A helical surface that mixes hydrophobic and charged side chains poses a double problem: a binder must cover the oily patches while finding partners for the polar groups it screens from water. Here the surface belonged to a RinA-family phage transcriptional regulator from Lactobacillales, and the binder was an antibody Fv. All structures and changes in binding described below were computed, and none was measured.

Target sequence: MADNIDHLLTDYFTGKLDVDIKMRKLELSYHSNDDENIGGGRMQNNVVRGAEITMQKLDDDYMLMRLTYIKEVIGMMFDTQTETVQKIIQERYGRKKSWLAVSMIVHIDERSARERRDEFKALIKSPLEAV

Starting antibody: VH: QVQLVQSGAEVKKPGSSVKVSCKASGYTFTNYYVSWVRQAPGQGLEYLGIILPIFGLVNYNEKFKGRVTITADKSTSTAYMELSSLRSEDTAVYYCAREEFAAGADPESSNVWGQGTMVTVSS VL: DVVMTQSPLSLPVTLGQPASISCRSSQSLRKFGEDDQLYWFQQRPGQSPRRLIYKVSNRDSGVPDRFSGSGSGTDFTLKISRVEAEDVGVYYCMQSVKRPGTFGQGTKLEIK

Predicted complex (target, then binder):
């Protein structure tokens, strides 16, 4: 489970989670058009026709709902943290800095920085396991 | 069909507390933010806080942190806002509103407001 | 705190003429992978507020196409191409980069 939370934090702070959400929305838009029309072909800009997707299909999609919950849980819990902890998390997961580099950036020894990161992971563990 | 119905107007004395309810219907209550916004007479809009009911995750406006408590009861699809240590400047209309929680499966109609609850604080 | 500043605060407009409301934020409203987190609300006299525009330029369902939003970063604009009598009310911009959000002071639109 610790590896999974580290993976989710990496996805959040690198922007991959936002890309995954956008990609899922596009998949649902494209799939909806195919279901309602004959298959592909001359209509080369099917992605541009994303405005035809039904809002109900987005509401019903488990994968999109799950990705969205993960993003909101991490974002809301991150926003409650001190500036120092926020910087630790951003540098560790968003910029993939070593613990030595993180410690130099925030002026806290590596063990203390790691402990504050671990406290944040513990804070988000229960909400994230519910999905 | 989506609807937020708030509890009725209240008159309170300074130093007391008020708890406003916001009953949701017509949608999956746990999957949307509920926010609380107030408006003093002749004044603008001001957030008190926001809750994501599925996990009870709450962020408060720092101005009100320590005096405001926002909760949700998933079994009744009802959100609550309690403001303590009331002062005359807390006299306002208090609104609940539904907001999308990022992806917004229906962002064009996701924002719905309650009718407002007048809270009057007078000695 | 993110401070939202609107101008003008009072906007008398002749029916059928355009109107424009400016909103400036104290910091960038950009969010990775999304449009800027800027929203526009309308409050008609005696009514609850309603959202008109989400994420800078997207109209909510049921909002007439005479309403449009534009801008980026810290500077945003709401435009009404032809003001109608039903447009009377107070208009607010709002940011949600940091939750809960922050409203501007409001712009009171009146027919002169």
């Amino acid at each position: 489970m610790a590896d999974n939370i580290d993976h989710l934090l990496t996805d959040y702070f690198t922007g991959k989670l936002d890309v995954d959400i956008k990609m899922r929305k596009l998949e649902l838009s494209y799939h909806s058009n195919d279901d309602e029309n004959i298959g592909g072909g001359r209509m080369q800009n099917n992605v541009v026709r994303g405005a035809e997707i039904t809002m109900q299909k987005l509401d019903d999609d488990y994968m999109l709902m799950r990705l969205t919950y993960i993003k909101e849980v991490i974002g809301m819990m991150f926003d409650t943290q001190t500036e120092t902890v926020q910087k630790i998390i951003q540098e560790r997961y968003g910029r993939k800095k070593s613990w030595l580099a993180v410690s130099m950036i925030v002026h806290i020894d590596e063990r203390s920085a790691r402990e504050r990161r671990d406290e944040f992971k513990a804070l988000i563990k229960s909400p994230l396991e519910a999905v | 069909q989506v609807q937020l119905v708030q509890s009725g107007a209240e008159v309170k004395k300074p130093g007391s507390s008020v708890k406003v309810s916001c009953k949701a219907s017509g949608y999956t209550f746990t999957n949307y933010y509920v926010s609380w916004v107030r408006q003093a007479p002749g004044q603008g809009l001001e957030y008190l806080g926001i809750i994501l009911p599925i996990f009870g995750l709450v962020n408060y406006n720092e101005k009100f942190k320590g005096r405001v408590t926002i909760t949700a009861d998933k079994s009744t699809s009802t959100a609550y806002m309690e403001l303590s240590s009331l002062r005359s400047e807390d006299t306002a209309v208090y609104y609940c509103a539904r907001e999308e929680f990022a992806a917004g499966a229906d962002p064009e109609s996701s924002n719905v407001w309650g009718q407002g609850t007048m809270v009057t604080v007078s000695s | 705190d993110v401070v939202m500043t609107q101008s003008p605060l009072s906007l008398p407009v002749t029916l059928g003429q355009p109107a424009s409301i400016s909103c400036r934020s104290s910091q960038s409203l950009r969010k990775f992978g999304e449009d800027d987190q800027l929203y526009w609300f309308q409050q008609r006299p005696g009514q609850s507020p309603r959202r008109l525009i989400y994420k800078v330029s997207n109209r909510d369902s049921g909002v007439p196409d005479r309403f449009s939003g534009s801008g980026s970063g810290t500077d945003f604009t709401l435009k009404i191409s032809r003001v109608e009598a039903e447009d009377v009310g107070v208009y607010y911009c709002m940011q949600s980069v940091k939750r809960p959000g922050t409203f501007g002071q409001g712009t009171k639109l009146e027919i002169k």

The prefixes H: and L: mark heavy- and light-chain residues, numbered sequentially along each chain, and target residues have no prefix. In the starting model, CDR-H2 lay against Y69, V73, M76 and M77, CDR-H3 reached from M55 to Y69, and the light chain formed salt bridges with K71 and E72. Each variant was made from, and compared with, the best design so far, called the incumbent.

## Variant 1: H:F55V

H:F55V, in CDR-H2, was predicted to improve binding greatly. Phenylalanine had touched Y69, V73, A130 and V131, whereas valine kept only Y69. Elsewhere, however, H:L52 met M76, H:L57 reached P127 and L:K31 formed a salt bridge with D79. The smaller side chain may have let the rest of the antibody settle more favorably. This variant became the incumbent.

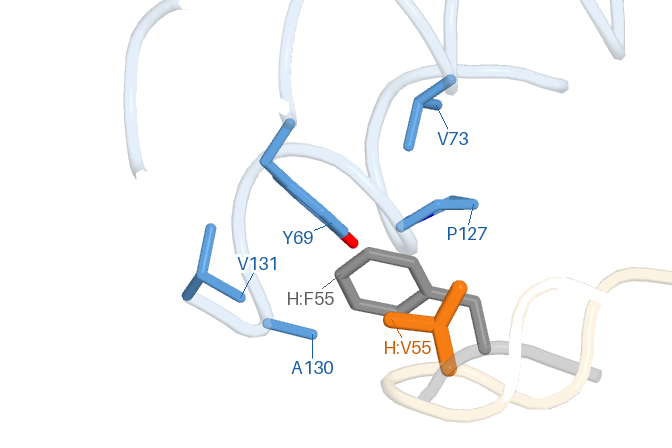
H:F55V is shown with the old side chain gray, the new one orange, and target residues Y69, V73, P127, A130 and V131 blue. Throughout, dashed lines are the polar contacts of just the one model drawn; the text follows the consensus of the predictions, so the two can differ.

## Variant 2: H:N59D

With H:N59D, also in CDR-H2, the modelled interface deteriorated sharply. Asparagine had rested against M76 and hydrogen-bonded to its backbone. The variant could not be placed reliably, so its contacts were unknown. Aspartate has a similar shape but carries a charge and lacks the amide hydrogen-bond donor, either of which might explain the loss.

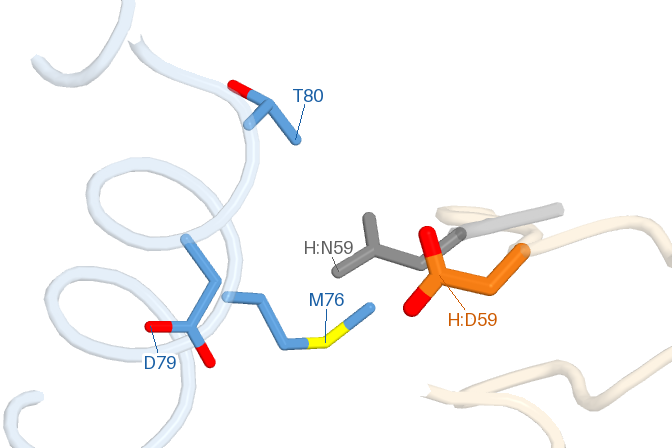
H:N59D is shown with target residues M76, D79 and T80.

## Variant 3: H:L57Y

The CDR-H2 mutation H:L57Y was predicted to impair binding severely. Leucine had fitted against the nonpolar V73, M77 and P127. No dependable binding arrangement emerged for tyrosine, whose rigid ring may have been too large for this patch.

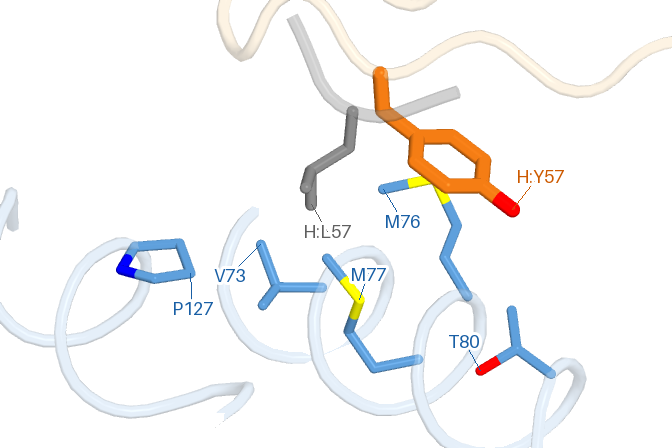
H:L57Y appears with target residues V73, M76, M77, T80 and P127.

## Variant 4: H:F101K

H:F101K, in CDR-H3, caused a large deterioration of the modelled interface. Phenylalanine had lain against T68 and E72, but lysine found no stable partner, despite the negative charge of E72. The antibody shifted, losing the backbone hydrogen bonds from H:A102 to E72 and from H:A103 to K25. Nonpolar packing here probably helped hold the loop in place.

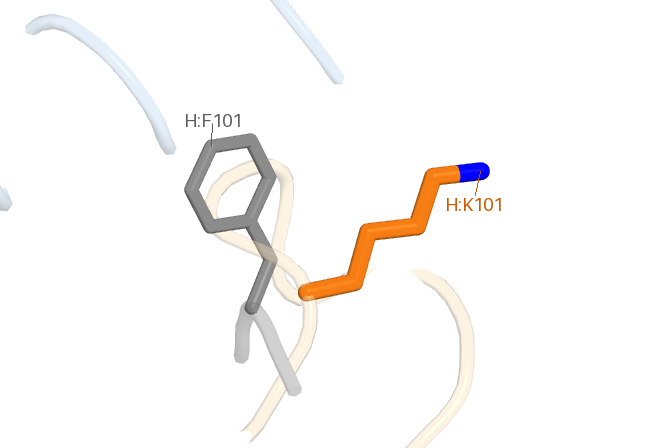
H:F101K is shown with the old binder laid onto the new pose and no target residue within drawing range.

## Variant 5: L:F32V + L:R99Y

Combining L:F32V + L:R99Y, in CDR-L1 and CDR-L3, was predicted to impair binding greatly. L:F32 had contacted Y12 and F13, while L:R99 had made a salt bridge with E72 and a backbone hydrogen bond to D79. The new complex was too uncertain to interpret. Loss of the aromatic ring, the positive charge or both could have been responsible.

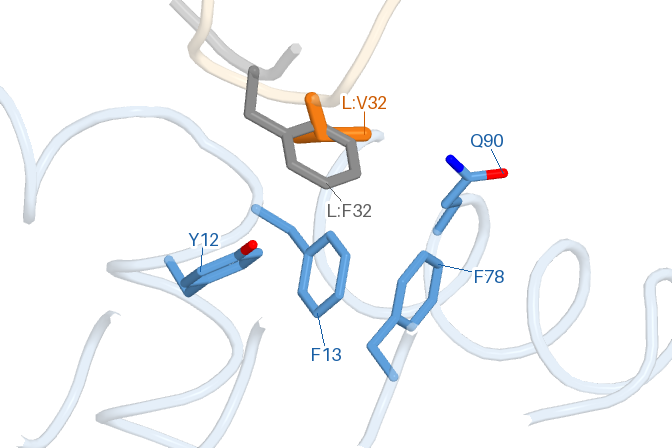
L:F32V is drawn with target residues Y12, F13, F78 and Q90.

## Variant 6: H:N59I

The modelled interface deteriorated markedly with H:N59I. Isoleucine still touched M76, but its hydrocarbon side chain could not hydrogen-bond to that residue's backbone. H:L52 also left M76, and the CDR-H3 backbone bonds to E72 and K25 disappeared. New contacts from H:A103 to M65 and T68 apparently did not compensate.

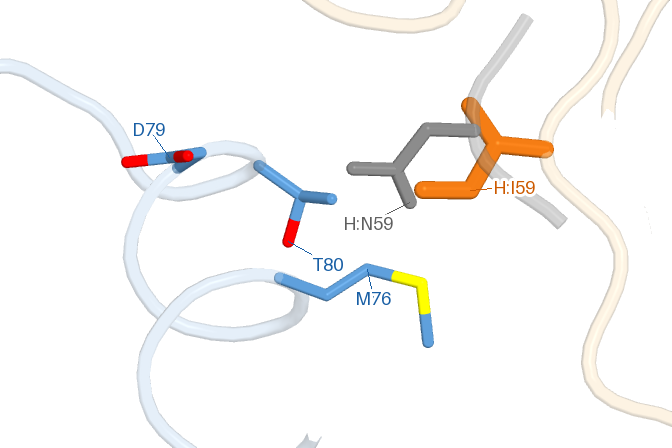
H:N59I appears with target residues M76, D79 and T80.

## Variant 7: H:D106F + L:K98R

The pair H:D106F + L:K98R was predicted to impair binding. In CDR-H3, phenylalanine lay against D59, whereas aspartate had touched M55. In CDR-L3, arginine only grazed D79 and Q86, as lysine had. The hydrogen bonds made by H:N59, H:A102 and H:A103 were lost, a plausible cause that could not be assigned to either mutation alone.

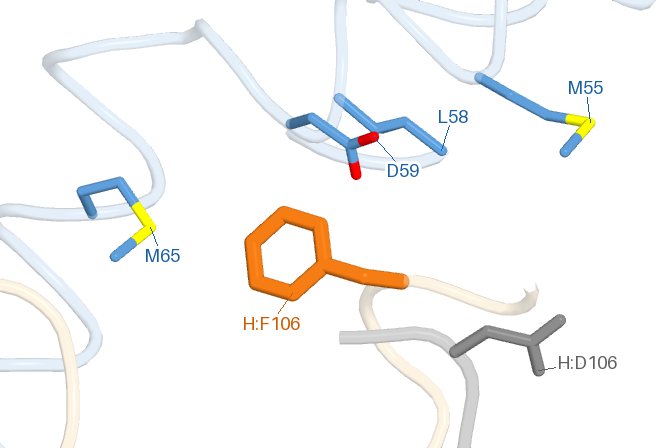
H:D106F is shown with target residues M55, L58, D59 and M65.

## Variant 8: H:F101L

With H:F101L, the modelled interface improved. Leucine preserved the packing against T68 and E72, and H:L57 gained contact with M76. Set beside the lysine result, this suggested that the position needed nonpolar bulk but not an aromatic ring, although the contacts did little to explain leucine's advantage. The mutation joined H:F55V in the incumbent.

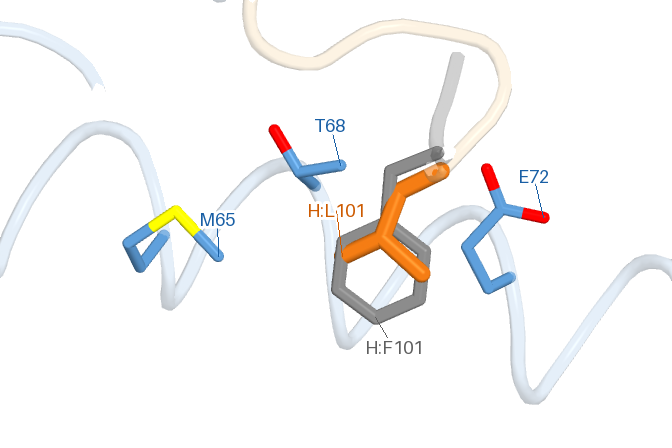
H:F101L is drawn with target residues M65, T68 and E72.

## Variant 9: H:L52E

H:L52E, in CDR-H2, was predicted to impair binding strongly. Glutamate touched M76 as leucine had, but H:L57 lost M76 and H:N31 lost M65. Placing a carboxylate against methionine, near the acidic E72, probably cost hydration without supplying a favorable partner.

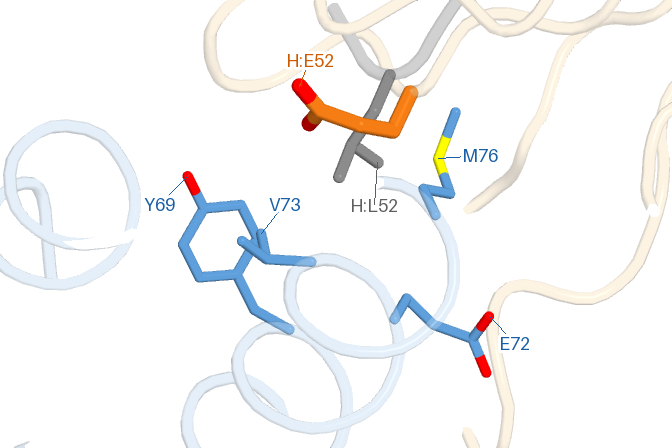
H:L52E appears with target residues Y69, E72, V73 and M76.

## Variant 10: H:G104L + L:G33H

Together, H:G104L + L:G33H were predicted to improve binding. In CDR-H3, glycine's backbone hydrogen bond to K25 gave way to leucine packing against L64, M65 and T68. In CDR-L1, histidine rested on G15, where glycine had only brushed D18 and K22, and L:E34 gained packing against K71. Covering more nonpolar surface probably helped, though the mutations were not tested separately. Both passed into the incumbent.

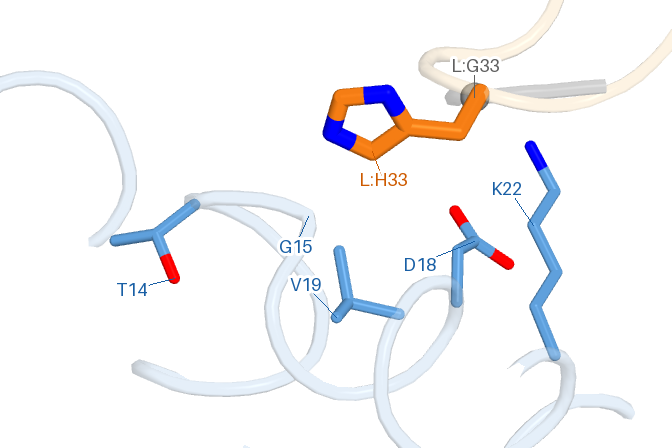
L:G33H is shown with target residues T14, G15, D18, V19 and K22.

## Variant 11: H:L57W

H:L57W made the modelled interface deteriorate severely. Leucine had spanned V73, M76 and M77, but tryptophan touched only M76. CDR-H1 lost the hydrogen bonds from H:T30 and H:N31 to Y69 while gaining others to D59 and D60. As with tyrosine, a large ring seemed a poor fit, and here the disturbance reached a neighboring loop.

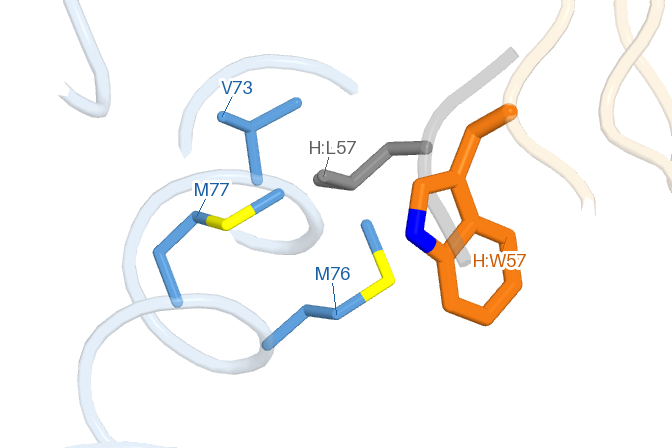
H:L57W is drawn with target residues V73, M76 and M77.

## Variant 12: H:V58M + L:E34Q

The combination H:V58M + L:E34Q was predicted to impair binding. The CDR-H2 residue barely reached M76 in either form. In CDR-L1, glutamine removed a like-charge approach to D18 and still lay against K71, but gave up the salt bridge. H:Y33 and H:L52 also lost their packing with M76, and H:N59 its hydrogen bond. The salt bridge may have mattered, but an effect of methionine could not be excluded.

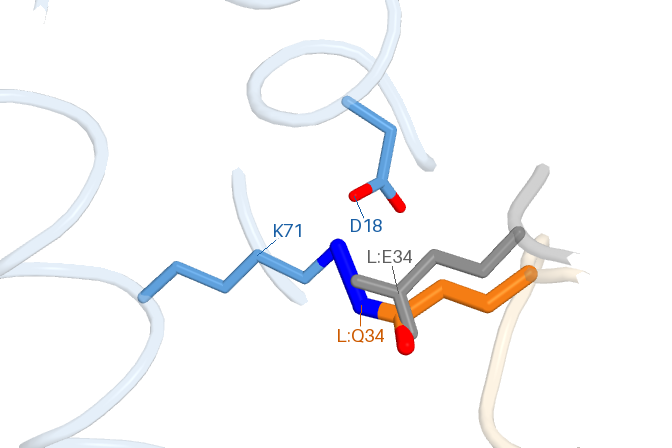
L:E34Q appears with target residues D18 and K71.

## Variant 13: H:L104F

H:L104F left predicted binding essentially unchanged. Phenylalanine retained leucine's contacts with L64, M65 and T68 and extended to L58. This patch seemed to accept either hydrophobic side chain, with no clear reward for the extra reach. The incumbent kept leucine.

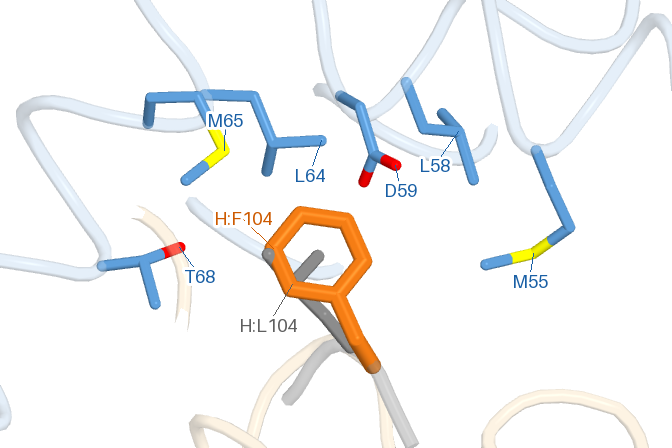
H:L104F is shown with target residues M55, L58, D59, L64, M65 and T68.

## Variant 14: H:N59L

With H:N59L, the modelled interface deteriorated greatly. Leucine maintained contact with M76 but lacked the hydrogen bond, while H:L57 lost V73 and L:K98 lost D79. Aspartate, isoleucine and leucine all lack a side-chain donor, which pointed to the asparagine amide as the important feature.

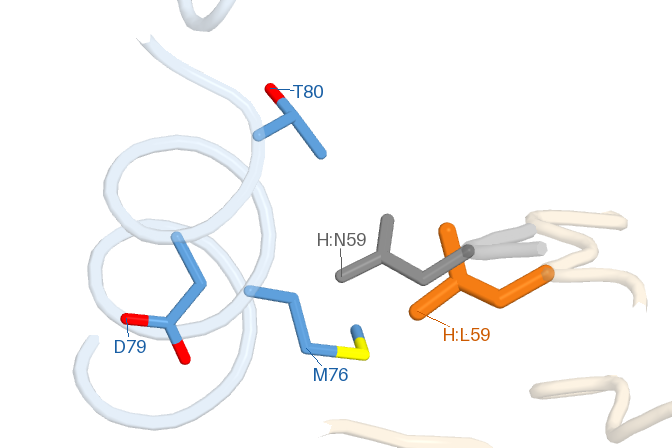
H:N59L is drawn with target residues M76, D79 and T80.

## Variant 15: H:L57V + L:H33N

H:L57V + L:H33N was predicted neither to improve nor to impair binding appreciably. Valine kept M76 and M77 and exchanged V73 for P127, while asparagine touched D18 in place of histidine's contact with G15. Both smaller residues appeared tolerable, although opposing effects might have cancelled. Neither was carried forward.

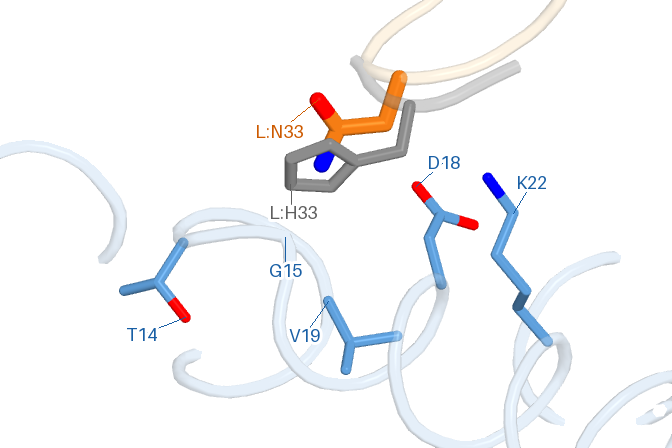
L:H33N appears with target residues T14, G15, D18, V19 and K22.

## Variant 16: H:I54N

The modelled interface held roughly steady with H:I54N, in CDR-H2. Asparagine lay against Y69 as isoleucine had, and H:V55 gained A130 and V131 while H:L52 lost M76. This contact with Y69 apparently did not require a hydrophobic residue. The incumbent was retained.

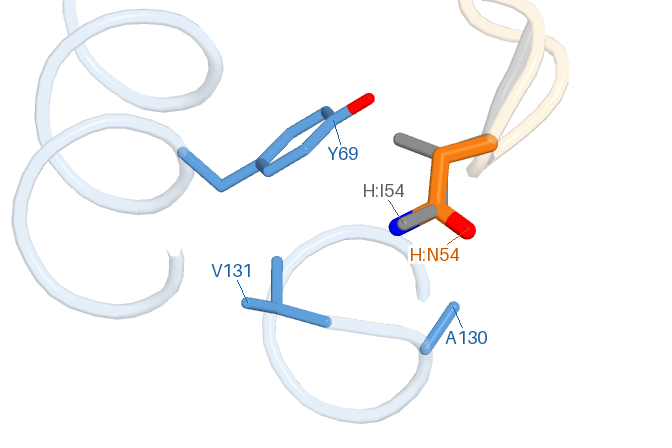
H:I54N is shown with target residues Y69, A130 and V131.

## The design and its interface

The best design was variant 10, carrying H:F55V + H:F101L + H:G104L + L:G33H. It was predicted to bind far better than the starting antibody, and its interface was modelled with confidence.

Final antibody: VH: QVQLVQSGAEVKKPGSSVKVSCKASGYTFTNYYVSWVRQAPGQGLEYLGIILPIVGLVNYNEKFKGRVTITADKSTSTAYMELSSLRSEDTAVYYCAREELAALADPESSNVWGQGTMVTVSS VL: DVVMTQSPLSLPVTLGQPASISCRSSQSLRKFHEDDQLYWFQQRPGQSPRRLIYKVSNRDSGVPDRFSGSGSGTDFTLKISRVEAEDVGVYYCMQSVKRPGTFGQGTKLEIK

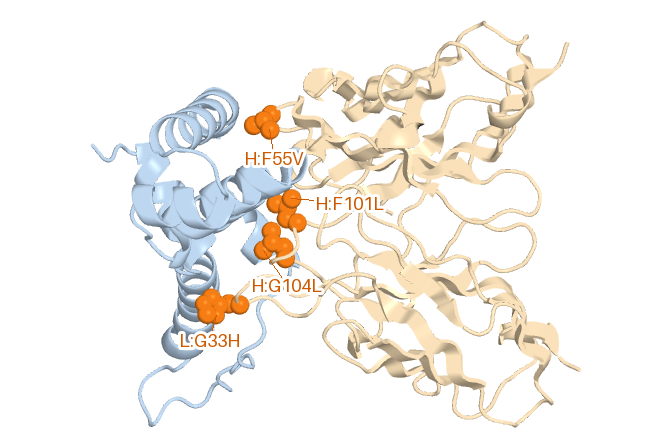
The whole complex is shown with the target pale blue, the antibody pale orange, and side chains that differ from the start as orange spheres.

The predictions favored compact nonpolar side chains along the target stretch from L64 to M77: leucine at H:52 and H:57 around M76, valine rather than phenylalanine at H:55, and leucine at H:101 against T68, Y69 and E72. H:104 accommodated leucine or phenylalanine over L64 and M65, and H:54 tolerated a polar replacement.

Among the polar contacts, the best supported was the hydrogen bond from asparagine at H:59 to the M76 backbone. The favored model also bonded H:T30 and H:N31 to Y69, H:Y33 to E72, and the CDR-H3 backbone to E72 and K25. The light chain supplied rings at L:32 and L:33 against F13 and G15, an acid at L:34 for K71 and a base at L:99 for E72, although these positions were changed only in paired mutations. The predictions argued against large aromatics at H:57, glutamate at H:52, lysine at H:101, and trading the amide at H:59 for an acid or a hydrocarbon.